Q: The starting design is a nanobody directed at the response regulator protein GraR from Jeotgalibaca porci, possibly a single domain of it.

The target is MELTRNEFRILQLLMERKGSTVSREAMMTRLWEGDSFVDENTLTVNINRLRRKLEAAGLTDFITTKKGMGYLICT

The nanobody is EVQLVESGGGLVQPGGSLRLSCAASGFTFSNDIMAWFRQAPGKEREGVSGISPDRSKIYYADSVKGRFTISSDNAKNTVYLQMNSLRPEDTAVYYCARLVLYRGSSGRYSFKLYWGKGTLVTVSS

Folding the sequences together gives this model.
């Protein structure tokens, strides 16, 4: 499954933090350290695209939204 | 190429134990997540347990916490699922899965998801 740079970095961060909620701020900070400025709306779009790509590959509900806290990878 | 082969399924009585193995070939454990999923008849596939490449992060679904234990032997490229105190609701086909991130030489980014063929676990008296 092909990913954009931002989708890849988001997935990489979530995999590094498996089992832990990663805040939206932590994600945007990590992406900015990689010279990708990402605002709240862009982050939401990339998370939804990444979710769809994972579902297409057979991983339904792989990324969990923790309302008000961020995202994590669940099995 | 990457192959995942599960083994260790079978018929067991409630309260019994089984140990599933997932032998991986065509790669070494690095920069990936290994996980167990299961699918009962008429239900969607659900996550059971997962382990990060450096074994620092381990996850269990609430329904299996305290009963199932995931582990790995990187020298053998094998991931295990020890299932204790089995219940009829644990009856399912159990799948090993590997999610790997790739960065190609052309600067393309991708992931690949690999599934095993599954191993049937039946818990019945």

How does it sit?

A: It has no reliably predicted position on the target. All structures and binding effects here are computed, not measured. Numbering runs sequentially along each chain, without an antibody scheme, and every substitution is in the nanobody.

Q: What does D54->E in CDR2 do?

A: Predicted binding is reduced. The side chain lengthens and keeps its charge, but neither version settles on the target, so contacts offer no explanation. The start remains the working design.

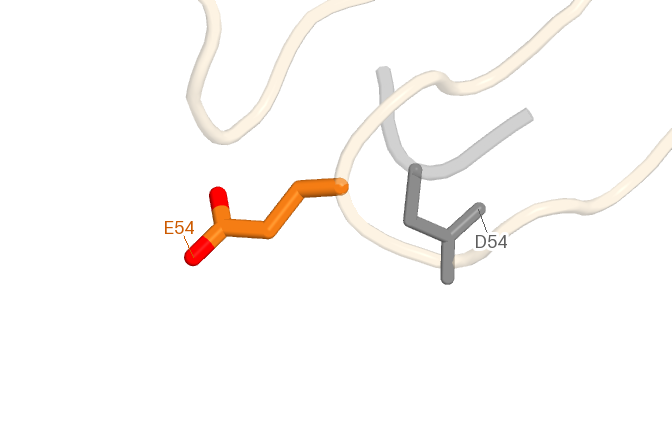
D54->E, with no target residue near enough to draw; close-ups show the old side chain in gray, the new in orange and target residues in blue. Each close-up shows one of several predicted models, with close polar atoms joined by dashes; the text follows the consensus of the predictions, so the two can differ.

Q: And S110->F, in CDR3?

A: Predicted affinity increases greatly, and this becomes the working design. A defined pose emerges, with F110 against target M1 and E2. The large ring probably supplies an anchoring surface that serine lacks.

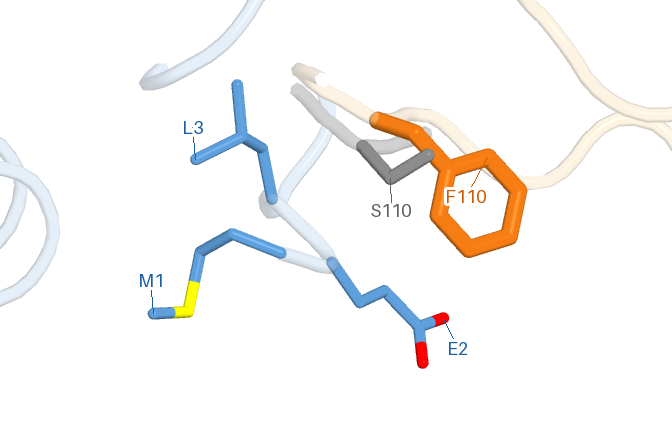
S110->F beside target M1, E2 and L3.

Q: Next come F110->I and L113->F, both in CDR3.

A: The pair is predicted to bind far worse and is dropped. Previously F110 lay against target M1 and E2, and L113 grazed target A57; now the pose is uncertain again. Branched isoleucine may be a poor replacement for the flat ring, but this step cannot separate the two substitutions.

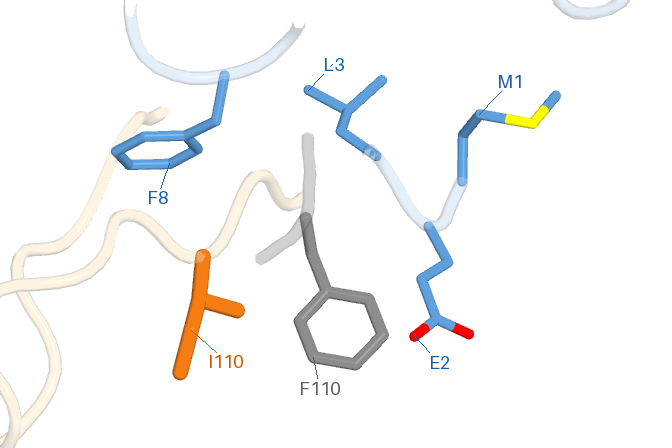
F110->I, laid onto the earlier pose, with target M1, E2, L3 and F8.

Q: How about S56->R in CDR2 with Y109->L in CDR3?

A: This is far inferior by the score and is not kept. S56 rested on target K18 and hydrogen-bonded to the backbone of target G19, whereas arginine finds no lasting partner. L109 retains the backbone bond to target L3 and the packing on R5 and F8, but stops packing on L3. The pose shifts, costing contacts with target G58 and M15. Either substitution could be responsible.

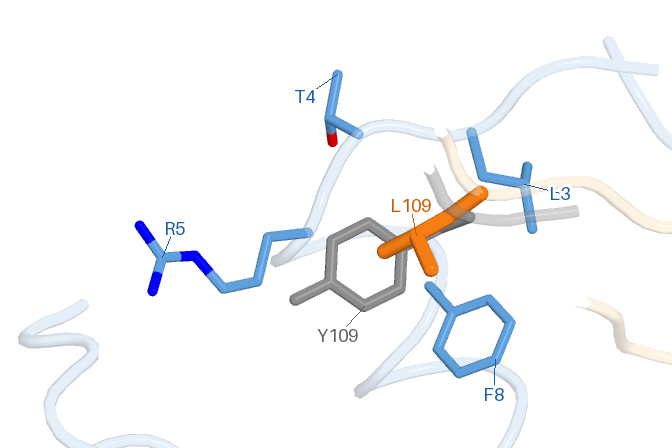
Y109->L near target L3, T4, R5 and F8.

Q: What does D54->E do on the current working design?

A: It is predicted to weaken binding sharply, so D54 stays. Aspartate brushes target K18, while glutamate holds no steady contact. Binder K57 also loses target M15, and binder Y59 loses target C74, although binder Y109 gains target T4. The extra length may unsettle CDR2.

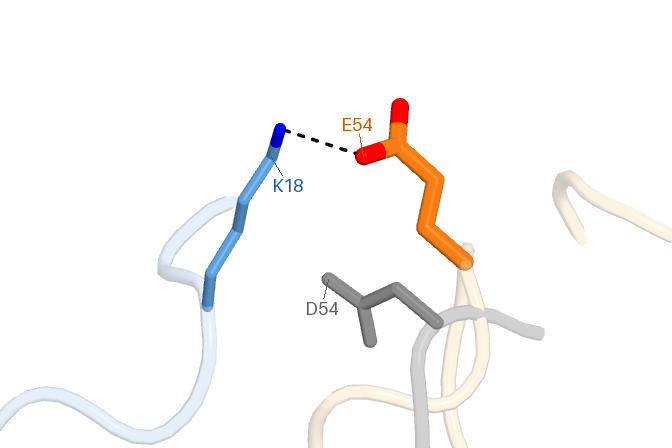
D54->E with target K18.

Q: And N31->T, in CDR1?

A: Predicted binding is essentially unchanged, and N31 stays. Asparagine skims target M15 and E16, and threonine only M15, which suggests a peripheral position.

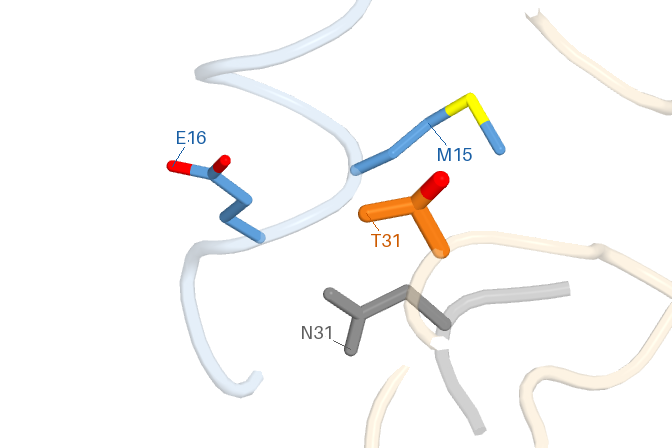
N31->T near target M15 and E16.

Q: What happens with S56->R alone?

A: Predicted affinity decreases steeply, so serine is retained. Its contacts with target K18 and G19 vanish and the pose moves. Binder K57 trades its bond to the target M15 backbone for contacts with K18 and S20, and framework F37 and G47 lose target G58. A long, positive side chain probably suits this spot beside a lysine poorly. This substitution could account for the earlier loss with Y109->L.

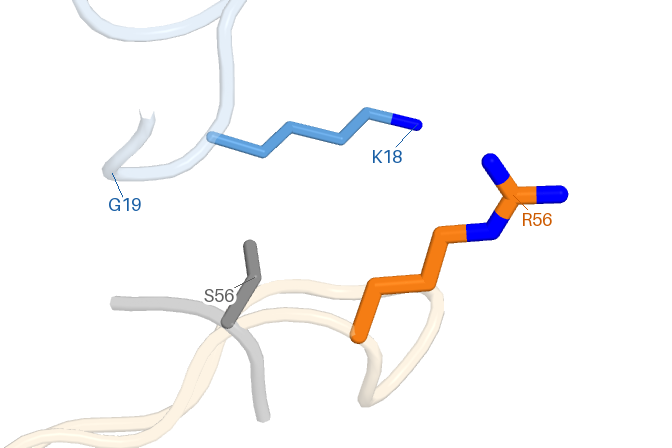
S56->R beside target K18 and G19.

Q: What about F111->L in CDR3?

A: It is predicted to bind better and joins the working design. Phenylalanine touched target M1, L3, L11, K53, L54 and A57. Leucine keeps only M1 and L11, along with the backbone hydrogen bond to M1, and binder L99 loses target F62. Lost contacts do not explain a gain, but the smaller side chain may fit this largely hydrophobic site with less strain.

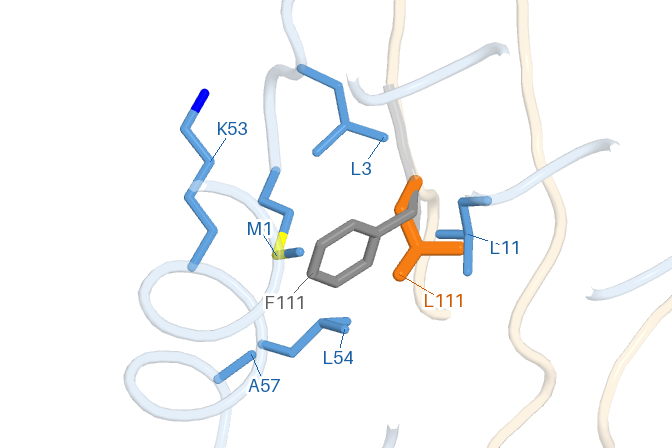
F111->L among target M1, L3, L11, K53, L54 and A57.

Q: Now take K57->M in CDR2 together with L113->F.

A: Predicted binding is improved, and both carry forward. K57 hydrogen-bonded to the backbone at target M15 and R17 and packed on M15 and I73. Methionine gives up those bonds but lies against target M15, K18, G19 and I73. F113 reaches target M1 and A57, where leucine had no stable contact, and binder D54 gains a salt bridge to target K18. Added nonpolar packing and less positive charge near K18 may both help, though neither substitution can be credited alone.

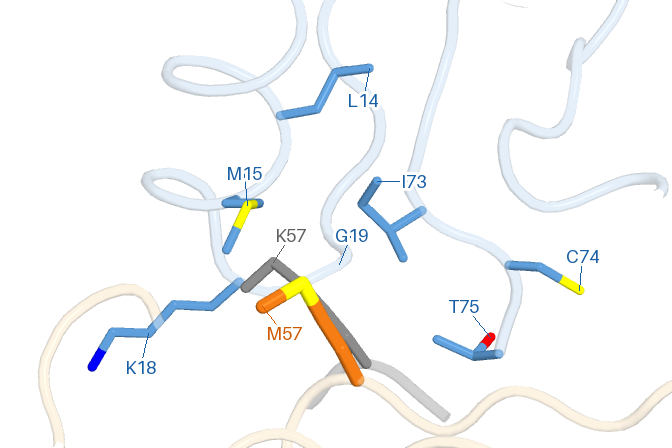
K57->M with target M15, K18, G19, I73 and their neighbors.

Q: How do Y59->F in CDR2 and F113->G fare?

A: Together they are predicted to weaken binding greatly, and both are discarded. Y59 packed on target L59 and F62 and hydrogen-bonded to the T60 backbone; without the hydroxyl, the ring touches target C74 instead. Glycine at 113 gives up target M1 and A57. Either loss could matter.

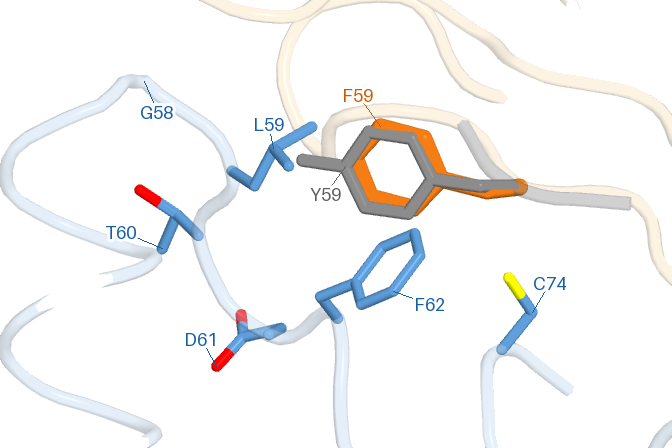
Y59->F near target L59, T60, F62 and C74.

Q: And Y102->H, in CDR3?

A: The score is about level, so Y102 remains. Either ring only grazes target F8, apparently contributing little.

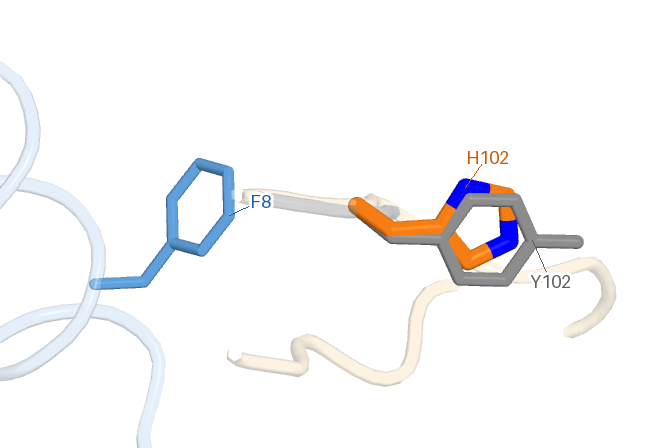
Y102->H beside target F8.

Q: What does Y109->F do?

A: Predicted affinity hardly moves, and tyrosine stays. Phenylalanine loses the hydrogen bond to target R5 and the packing on target L3, but keeps the backbone bond to L3 and the packing on R5 and F8. The hydroxyl seems dispensable.

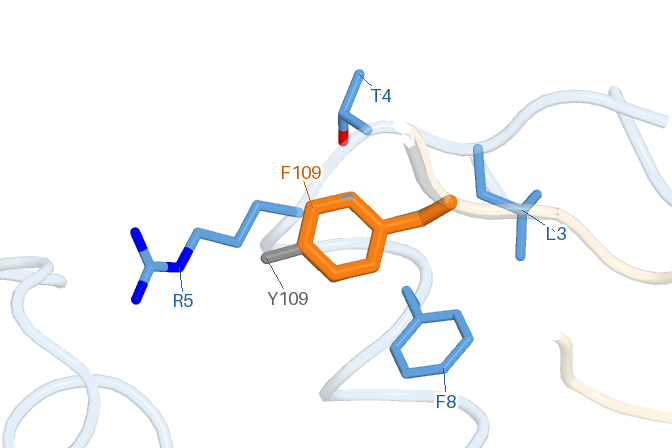
Y109->F with target L3, T4, R5 and F8.

Q: What about S56->D with R108->A in CDR3?

A: This variant is inferior by the score and is set aside. Aspartate rests on target K18 as serine did. Alanine, however, only brushes target E2, where arginine formed a salt bridge, and binder M57 loses target M15. The missing charge pair is a plausible cause, but S56->D may contribute.

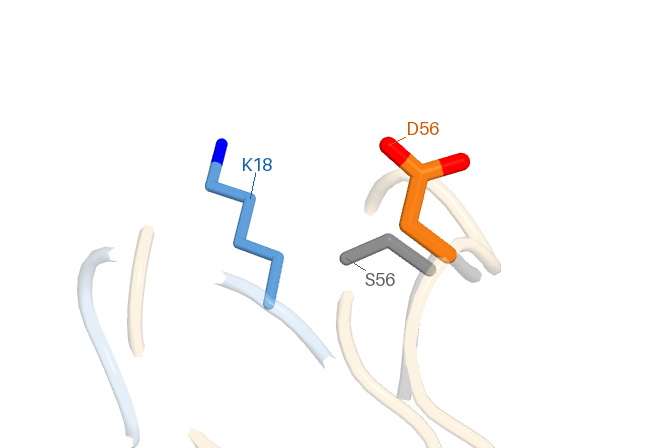
S56->D beside target K18.

Q: And Y109->M?

A: It is predicted to bind about as well, and the working design stands. Like phenylalanine, methionine loses the hydrogen bond to target R5 and the packing on L3, while preserving the backbone bond and the packing on R5 and F8. Binder F110 gains target M1. An aromatic ring appears unnecessary at 109.

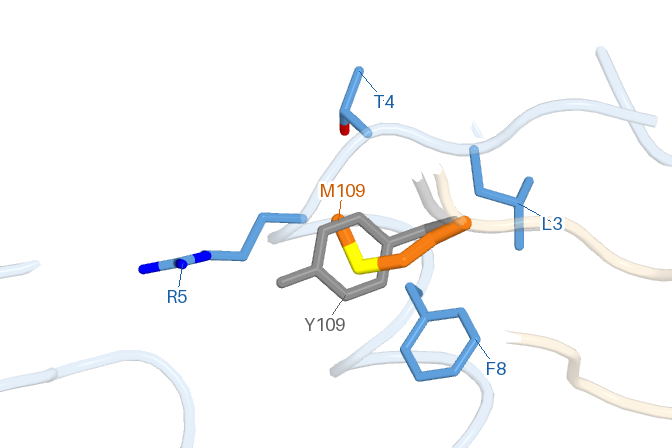
Y109->M with target L3, T4, R5 and F8.

Q: How does L111->Y fare?

A: Predicted binding is greatly reduced, so leucine stays. Tyrosine keeps target M1, exchanges L11 for L3, L54 and A57, and hydrogen-bonds to the target K53 backbone. Meanwhile binder F113 moves from target A57 to L59. Despite the added contacts, the bulky ring may crowd the site.

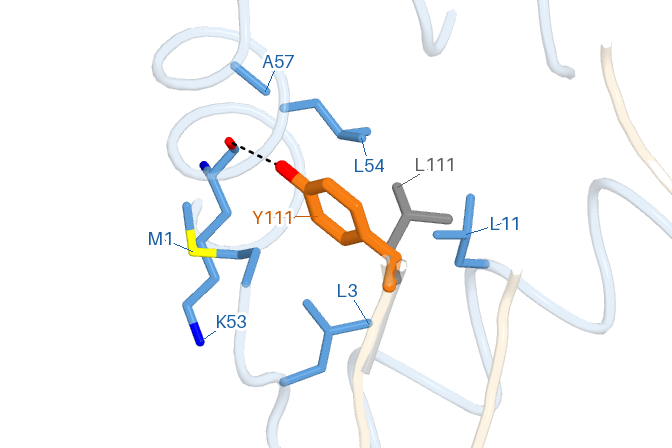
L111->Y among target M1, L3, L11, K53, L54 and A57.

Q: And returning to phenylalanine, with L111->F?

A: That is predicted to bind much worse, and L111 is kept. The ring regains target L3, K53, L54 and A57, and binder F113 again slips from target A57 to L59. Since both aromatic residues do this, size is a likelier problem than tyrosine's hydroxyl.

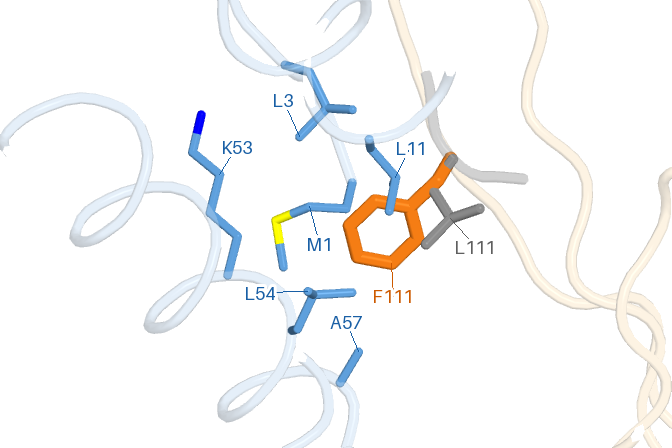
L111->F among target M1, L3, L11, K53, L54 and A57.

Q: What about D32->T in CDR1?

A: Predicted binding is effectively the same, and D32 remains. Both residues make only glancing contact with target M15, so the charge seems unimportant.

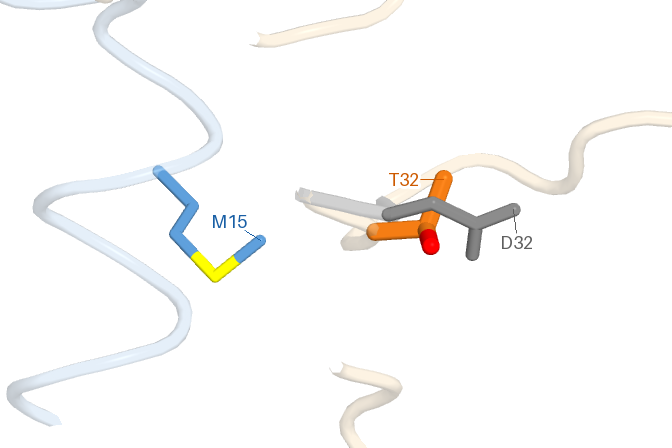
D32->T near target M15.

Q: Which design is best overall?

A: The one carrying K57->M, S110->F, F111->L and L113->F. It has a confidently modelled interface and is predicted to bind far better than the start.

Its sequence is EVQLVESGGGLVQPGGSLRLSCAASGFTFSNDIMAWFRQAPGKEREGVSGISPDRSMIYYADSVKGRFTISSDNAKNTVYLQMNSLRPEDTAVYYCARLVLYRGSSGRYFLKFYWGKGTLVTVSS

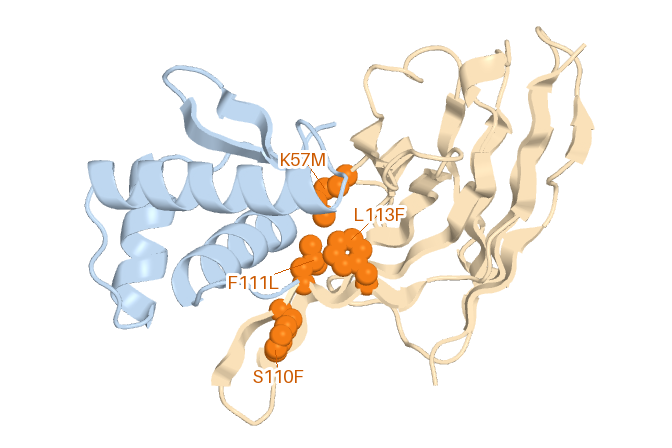
The final complex, with the target pale blue, the binder pale orange and the side chains that differ from the start as orange spheres.

Q: What does this target want from a binder?

A: The predictions favor a CDR3 that runs along the start of the target chain, with backbone hydrogen bonds from binder 109 to target L3 and from binder 111 to target M1. They favor phenylalanine at 110, against target E2, and a medium-sized aliphatic leucine at 111. Position 109 accepts tyrosine, phenylalanine or methionine over target R5 and F8.

In CDR2, they favor short side chains near target K18: aspartate at 54 for the salt bridge and serine at 56. Paired substitutions also support binder M57 on target M15 and I73, Y59 bonding to target T60, R108 opposite target E2, and F113 on target M1 and A57. Binder L101 covers the target helix from F8 to M15, and framework F37 and G47 hold target G58, though these three are untested.

The choices to avoid are glutamate at 54, arginine at 56 and aromatic bulk at 111, where extra contacts come with weaker predicted binding.